Sequence changes in a minibinder designed against Neoptera tropomyosin

The target, tropomyosin from Neoptera, possibly only in part, has the sequence: MDAIKKKMQAMKLEKDNAQDKADTCEGQAKDANLRADKVNEDVRDLVKKLAQVEGDLVATKNNLEQANKDLEEKEKSPPELCDRVFFKRLQAESEMAAQNRKVQLIEEDLERSEERSNTALTKLAEASEAAEEAKR

The starting design, a 76-residue minibinder, has the sequence: MRRLIRIFKKYAKKLKKNKDIRREIKRIIRELKRGDGITPTKVLEAVQKIIDKQPNPIYRQMLVQMLLQLIRAVLS

Predicted complex (target, then binder):
């Protein structure tokens, strides 16, 4: 009777330890997945911001090219047309400066996203390895 | 565009066990080499669609890392 009771107590302890390890692995997996989901959302936002900047830059480049063509034709035109072309050029240059500031902000967000992505991948790998060890 | 292709080839090697991902990456490389009006942002959006379809979280995060390197290359 005492030997059986002692064995049953040892099996209960082993079961409790295995349950604690399983709970820890579940928590690690949940944290890793949450980190990965956040990074994916951040990267989706980066792609949207970059697409907007790309579209704006193309439009501004086209406007600048047209203003430069108009300026080349100013020898055929009165001084008033020249002033309008210079104003359009100044506007395009101002817009390009604004787009460059937006690109700088995107680069800062990218750096943060790269750091969080490295952490998320590390946490996912740790959770996967812990799950494999628990199966043993 | 060469930097983008280099990044795609790097990750095709890392993900070669997943034939679906490898096939999608090779398709994008072919489109880049043809140069038929694909923009850098359309390439990024195509990669995002591949990521959205991937159920394995480790493969998905590796694809996110590829996308981040592609964004870095586009900004360069």
């Amino acid at each position: 009777m005492d030997a059986i009771k002692k064995k049953m107590q040892a099996m209960k302890l082993e079961k409790d330890n295995a349950q604690d390890k399983a709970d820890t692995c579940e928590g690690q997996a949940k944290d890793a997945n949450l980190r990965a989901d956040k990074v994916n959302e951040d990267v989706r936002d980066l792609v949207k911001k970059l697409a907007q900047v790309e579209g704006d830059l193309v439009a501004t480049k086209n406007n600048l090219e047209q203003a430069n063509k108009d300026l080349e034709e100013k020898e055929k035109s009165p001084p008033e047309l020249c002033d309008r072309v210079f104003f359009k050029r100044l506007q395009a240059e101002s817009e390009m400066a604004a787009q460059n500031r937006k690109v700088q902000l995107i680069e800062e967000d990218l750096e943060r996203s790269e750091e969080r992505s490295n952490t998320a991948l590390t946490k996912l790998a740790e959770a996967s390895e812990a799950a494999e060890e628990a199966k043993r | 565009m060469r930097r983008l292709i280099r990044i795609f080839k790097k990750y095709a090697k890392k993900l070669k066990k997943n034939k679906d991902i490898r096939r999608e990456i090779k398709r994008i490389i072919r489109e880049l080499k043809r140069g038929d009006g694909i923009t850098p942002t359309k390439v990024l959006e195509a990669v995002q669609k591949i990521i959205d379809k991937q159920p394995n979280p480790i493969y998905r995060q590796m694809l996110v890392q590829m996308l981040l390197q592609l964004i870095r290359a586009v900004l360069s």

The site spans two helical stretches of the target, Asn33 to Glu54 and Val103 to Leu124. Hydrophobic residues such as Val43, Val47, Leu110 and Leu121 lie among polar and charged ones, including Asp37, Asn40, Arg44 and Glu114. The starting binder meets this surface mainly with its third and fourth helices. Nothing here has been measured: all structures and effects on binding are computed. Every mutation is in the binder, and each variant is built on and compared with the best design so far, called the incumbent.

(1) The mutation under evaluation is p.Arg72Val, and the result is a looser predicted binder than the incumbent. Arg72, in helix 4, both rests against target Leu110 and forms a salt bridge with target Glu114. Valine keeps the hydrophobic contact but cannot pair with a carboxylate, which probably contributes to the loss. Binder Val74 and Leu75 also lose contact with target Leu50 and Ile106, respectively. Arginine stays.

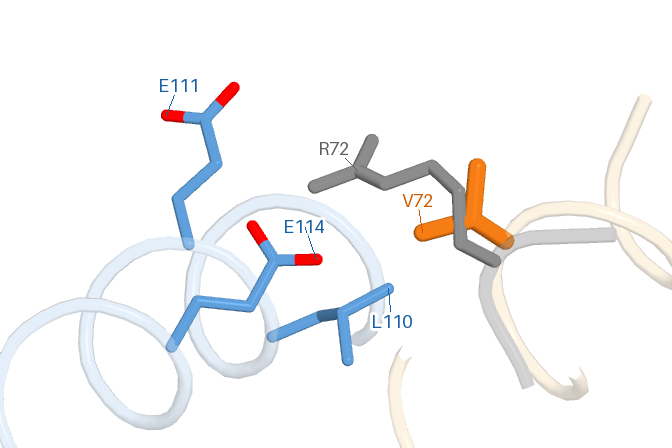
The p.Arg72Val mutation beside target Leu110, Glu111 and Glu114, with the old side chain gray, the new one orange and the target's residues blue. In every panel, a dashed line is a polar contact in that particular model; the text goes by what most predictions agree on, which may be fewer bonds.

(2) Predicted binding after p.Ile51Ala/p.Pro57Gly improves. Ile51, in helix 3, only grazes target Asn40, and alanine there makes no lasting contact. Pro57, in the following loop, lies against target Leu124, which glycine hardly reaches. Elsewhere, binder Asn56 now meets target Asn33, hydrogen bonding to its backbone and to target Asp37, while binder Gln48 loses its hydrogen bond to target Asn40 and some packing is lost along helix 4. A more flexible loop may let Asn56 settle, but neither mutation can be credited alone. Both are carried forward.

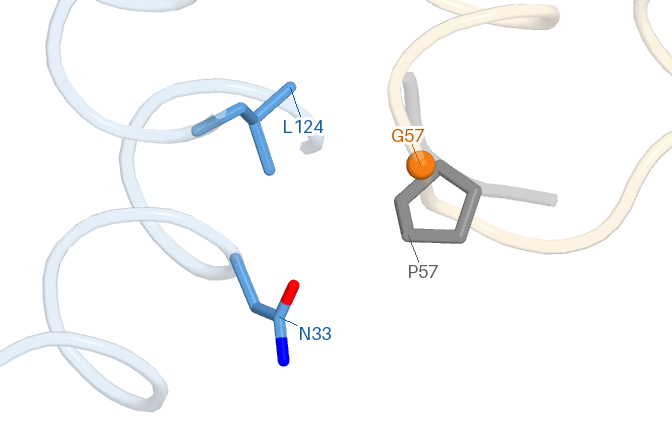
The p.Pro57Gly mutation with target Asn33 and Leu124.

(3) Following p.Leu68Arg, predicted affinity decreases sharply. Leu68, in helix 4, touches target Val43, Leu110, Ser113 and Glu114, and so spans both stretches of the site. With arginine, no reliable bound arrangement emerges. Although a glutamate is nearby, a long, charged side chain probably fits poorly in a space suited to leucine. The incumbent stands.

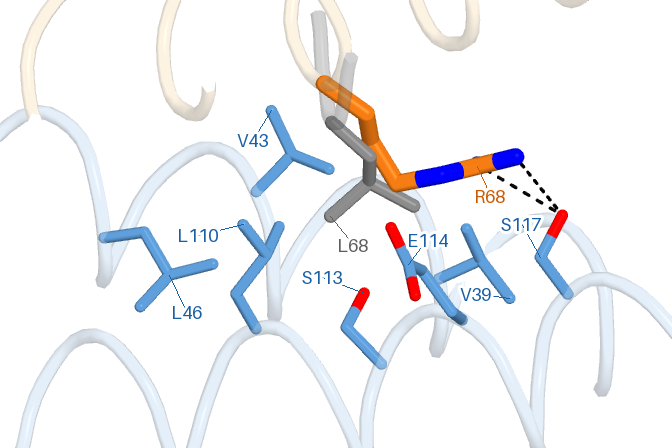
The p.Leu68Arg mutation among target Val43, Leu110, Ser113 and Glu114.

(4) The p.Asp52Glu variant is predicted to bind about as strongly as the incumbent. Either acid at this helix 3 position forms a salt bridge with target Arg44, although binder Gln48 no longer leans on that arginine in the variant. The pairing appears to tolerate an extra methylene without benefiting from it. Aspartate is retained.

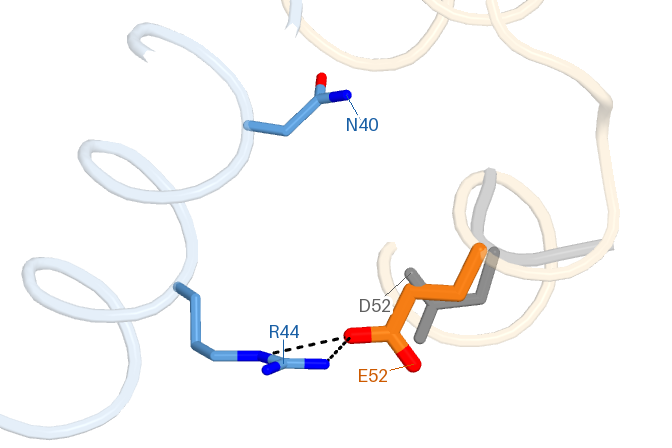
The p.Asp52Glu mutation near target Asn40 and Arg44.

(5) The computed outcome for p.Val64Asn is a gain. Valine at this helix 4 position packs against target Val39, Asn40 and Val43. Asparagine gives up Val39, keeps Val43 and hydrogen bonds to Asn40, while binder Asn56 loses its packing against target Asn33. A small amide plausibly suits this spot because it can satisfy a polar neighbour while still covering a hydrophobic one. The variant becomes the incumbent.

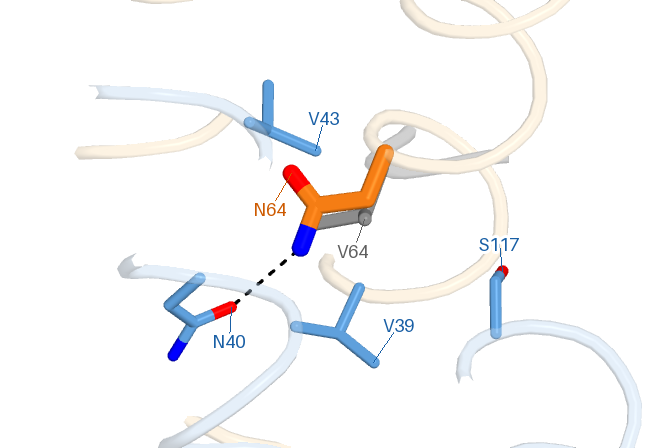
The p.Val64Asn mutation with target Val39, Asn40 and Val43.

(6) With p.Gln61Ser/p.Leu68Pro, the design is expected to be a far looser binder. In the incumbent, helix 4 sets Gln61 against target Leu121 and Leu124, and Leu68 between target Val43 and Leu110. The variant cannot be placed on the target with confidence. Proline removes the leucine's packing and tends to disrupt a helix, making it the likelier cause, though the serine's share is unresolved. Neither is kept.

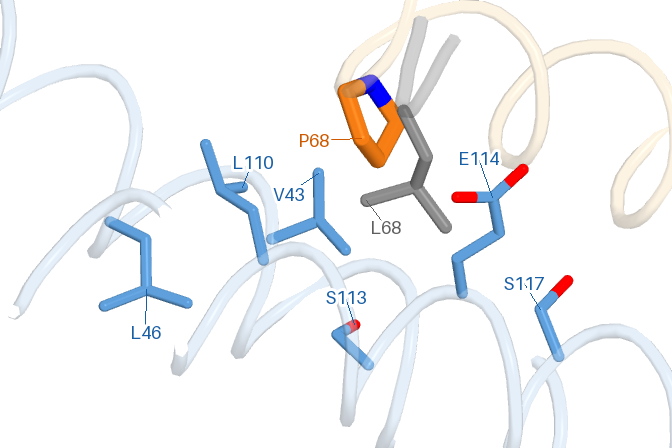
The p.Leu68Pro mutation among target Val43, Leu110, Ser113 and Glu114.

(7) Modelled binding after p.Ile71Glu deteriorates greatly. Ile71, in helix 4, nestles against target Leu46, Leu50 and Leu110, and the glutamate variant has no dependable pose. Leucines offer a carboxylate neither a countercharge nor a hydrogen bond, so burying it here would presumably be costly. Isoleucine remains.

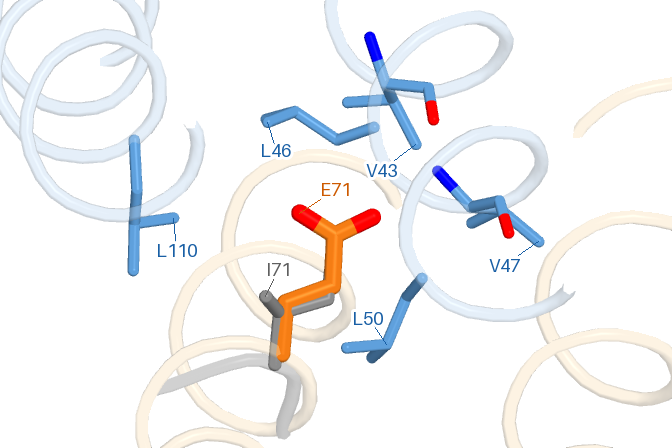
The p.Ile71Glu variant laid onto the earlier design's pose, with target Leu46, Leu50 and Leu110.

(8) Predicted affinity following p.Asp52Ser/p.Arg72His falls far below the incumbent's. Serine in helix 3 loses the salt bridge to target Arg44 and finds no other steady partner. Histidine in helix 4, shorter than arginine and mostly uncharged, still touches target Leu110 but loses the bridge to target Glu114. Removing charge pairs on both stretches of the site may explain the size of the drop, which cannot be divided between the mutations. Both are discarded.

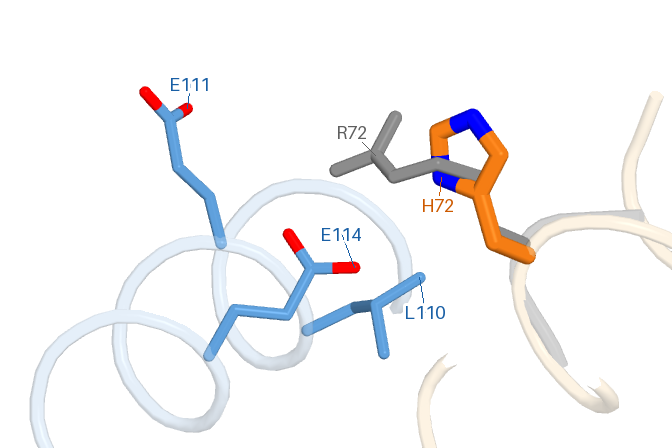
The p.Arg72His mutation beside target Leu110, Glu111 and Glu114.

(9) The p.Gln61Ala variant is expected to bind more strongly. Gln61, early in helix 4, lies against target Leu121 and Leu124, whereas alanine touches only Leu121. Binder Leu75 also loses contact with target Glu107, so the contacts do not explain the gain. Alanine may help by favoring the helix, or by removing a polar group from a hydrophobic patch. This variant takes over as incumbent.

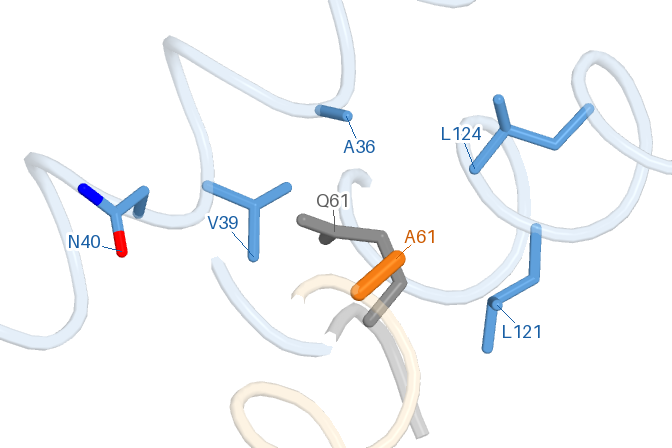
The p.Gln61Ala mutation with target Ala36, Leu121 and Leu124.

(10) For p.Glu24Gln, the predicted outcome is essentially no change. Position 24 lies in helix 2, away from the interface, and neither residue makes sustained contact with the target. Its charge seems to matter little, and the mutation is not adopted.

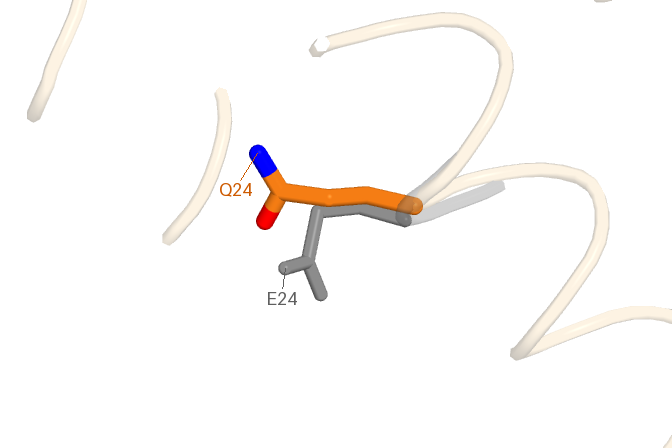
The p.Glu24Gln mutation, with no target residue close enough to be drawn.

(11) The p.Asn56Asp mutation yields a looser predicted binder than the incumbent. From the loop before helix 4, Asn56 hydrogen bonds to target Asp37 and the backbone of target Asn33. Aspartate has nearly the same shape, but loses these bonds and brings a negative charge close to Asp37. Binder Arg60 also ceases to pack against target Asn40. Exchanging a hydrogen bond donor for a repelling charge is the likely cause, and asparagine stays.

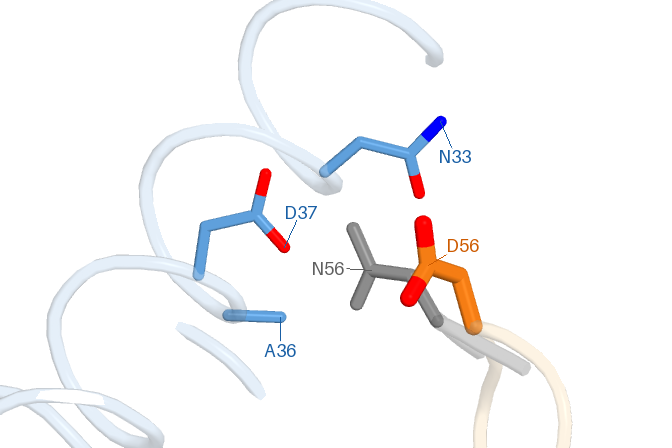
The p.Asn56Asp mutation near target Asn33, Ala36 and Asp37.

(12) Computed binding after p.Glu45Gln/p.Arg72Gln deteriorates. Position 45, in helix 3, just brushes target Val47 with either residue. Gln72 keeps the contact with target Leu110 but, being neutral, forms no salt bridge with target Glu114. The resemblance to p.Arg72Val points to position 72, although this pair alone cannot establish it. The incumbent is unchanged.

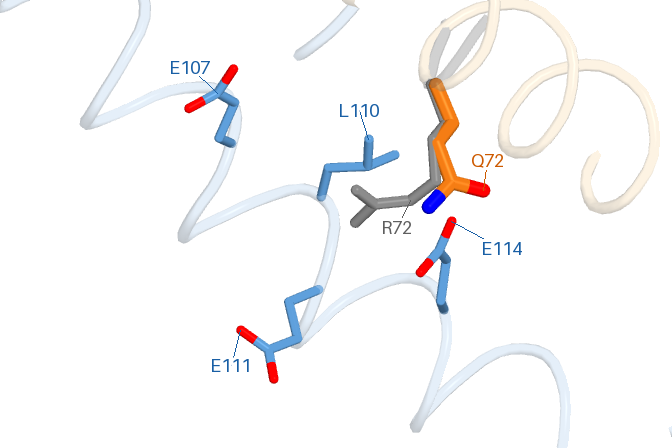
The p.Arg72Gln mutation with target Glu107, Leu110, Glu111 and Glu114.

(13) Affinity following p.Thr39Ile/p.Asn64Lys is predicted to decrease steeply. Thr39, in the loop before helix 3, scarcely meets target Glu54, while Asn64 hydrogen bonds to target Asn40 and sits against target Val43. The variant has no credible bound structure. Lysine may be too long and too charged for the close fit at position 64, but a contribution from isoleucine cannot be excluded. Neither mutation is retained.

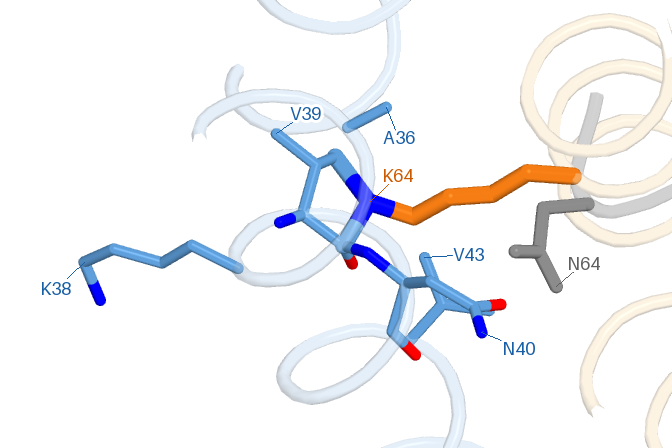
The p.Asn64Lys mutation among target Val39, Asn40 and Val43.

(14) The p.Leu67Tyr/p.Leu68Ala variant is predicted to bind far less strongly. Both helix 4 leucines cover target Val43, and Leu68 also reaches target Leu110, Ser113 and Glu114. No convincing complex results once they are replaced. Tyrosine could crowd the surface and alanine could leave a cavity, but their effects are not separated. Both leucines stay.

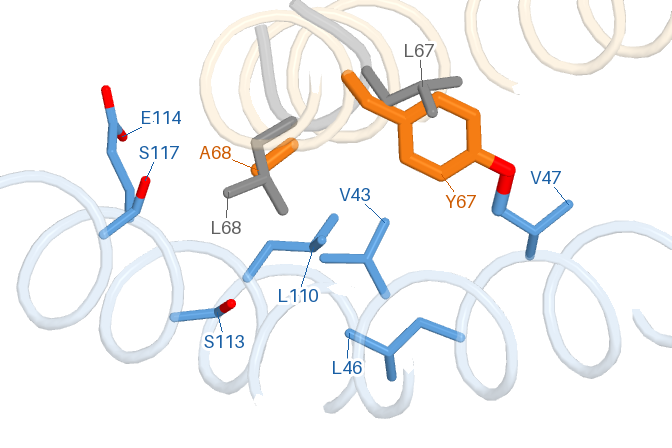
The p.Leu67Tyr/p.Leu68Ala mutations with target Val43, Val47, Leu110 and Glu114.

(15) The modelled outcome for p.Asn64Val, which restores the starting residue, is a loss. Valine packs against target Val39, Asn40 and Val43 but cannot hydrogen bond to Asn40. Binder Gln48, Asn56 and Val74 regain packing against target Arg44, Asn33 and Leu50, respectively, yet this does not compensate. Together with variant 5, the result suggests that the hydrogen bond is worth more than the added packing. Asparagine is kept.

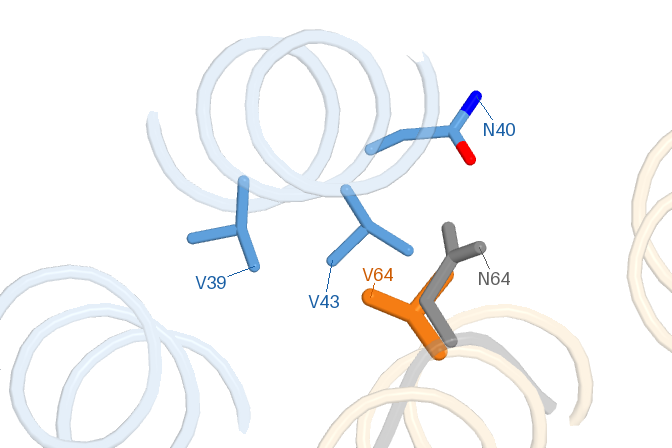
The p.Asn64Val mutation with target Val39, Asn40 and Val43.

(16) With p.Thr39Asn, the design is expected to be about as tight a binder as the incumbent. Either small polar residue in this loop makes only glancing contact with target Glu54, which fits a peripheral role. Binder Leu75 gains contact with target Leu50, without evident benefit. Threonine remains.

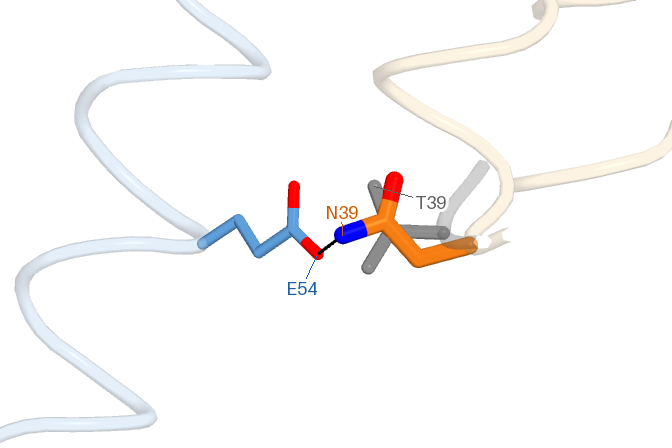
The p.Thr39Asn mutation near target Glu54.

(17) Predicted binding after p.Glu45Gln remains comparable. Glutamate and glutamine alike only skim target Val47 from helix 3, and the mutation is not carried forward. Its neutrality alone indicates that the loss in variant 12 comes mainly from p.Arg72Gln.

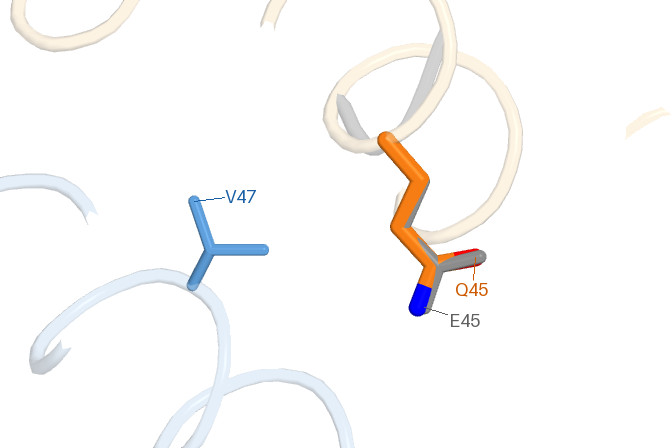
The p.Glu45Gln mutation near target Val47.

The best design overall is variant 9, which carries p.Ile51Ala/p.Pro57Gly/p.Gln61Ala/p.Val64Asn. It is predicted to bind far better than the starting design, and its interface is modelled with confidence.

Its sequence is: MRRLIRIFKKYAKKLKKNKDIRREIKRIIRELKRGDGITPTKVLEAVQKIADKQPNGIYRAMLNQMLLQLIRAVLS

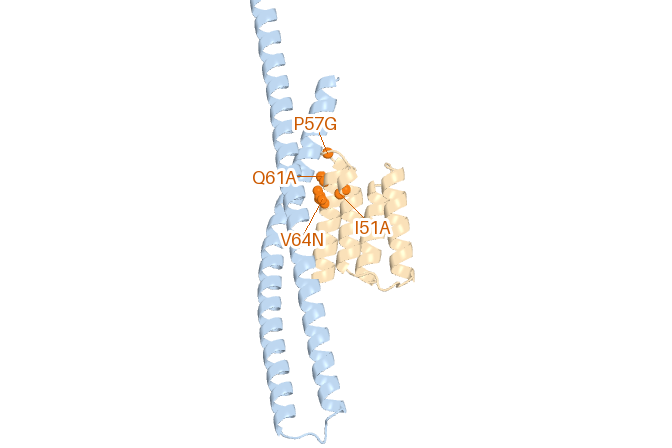
The whole final complex, with the target pale blue, the binder pale orange and the side chains that differ from the start shown as orange spheres.

Against this target, the predictions favor a hydrophobic centre on helix 4, in which binder Leu67, Leu68 and Ile71 cover target Val43, Leu46 and Leu110. Charge at position 68 or 71 is strongly disfavored, as are the paired changes that put proline or alanine at 68. Beside this centre, position 64 does best with a small amide that hydrogen bonds to target Asn40, and position 61 does better with alanine than glutamine against target Leu121. Alanine at 51 and glycine at 57 are favored as a pair.

Around the centre, the predictions favor complementary polar groups: arginine at binder position 72 for target Glu114, either acid at 52 for target Arg44, and asparagine at 56 for target Asn33 and Asp37. Binder Thr41, Arg60 and Gln65 also pair with target Glu54, Asp37 and Asn118, respectively, though they are not varied here. Binder positions 24, 39 and 45 accept conservative polar changes without predicted gain. The changes to avoid are those that bury a charge among the target's hydrophobic residues, bring an acid up to its Asp37, or give up the salt bridge to its Glu114.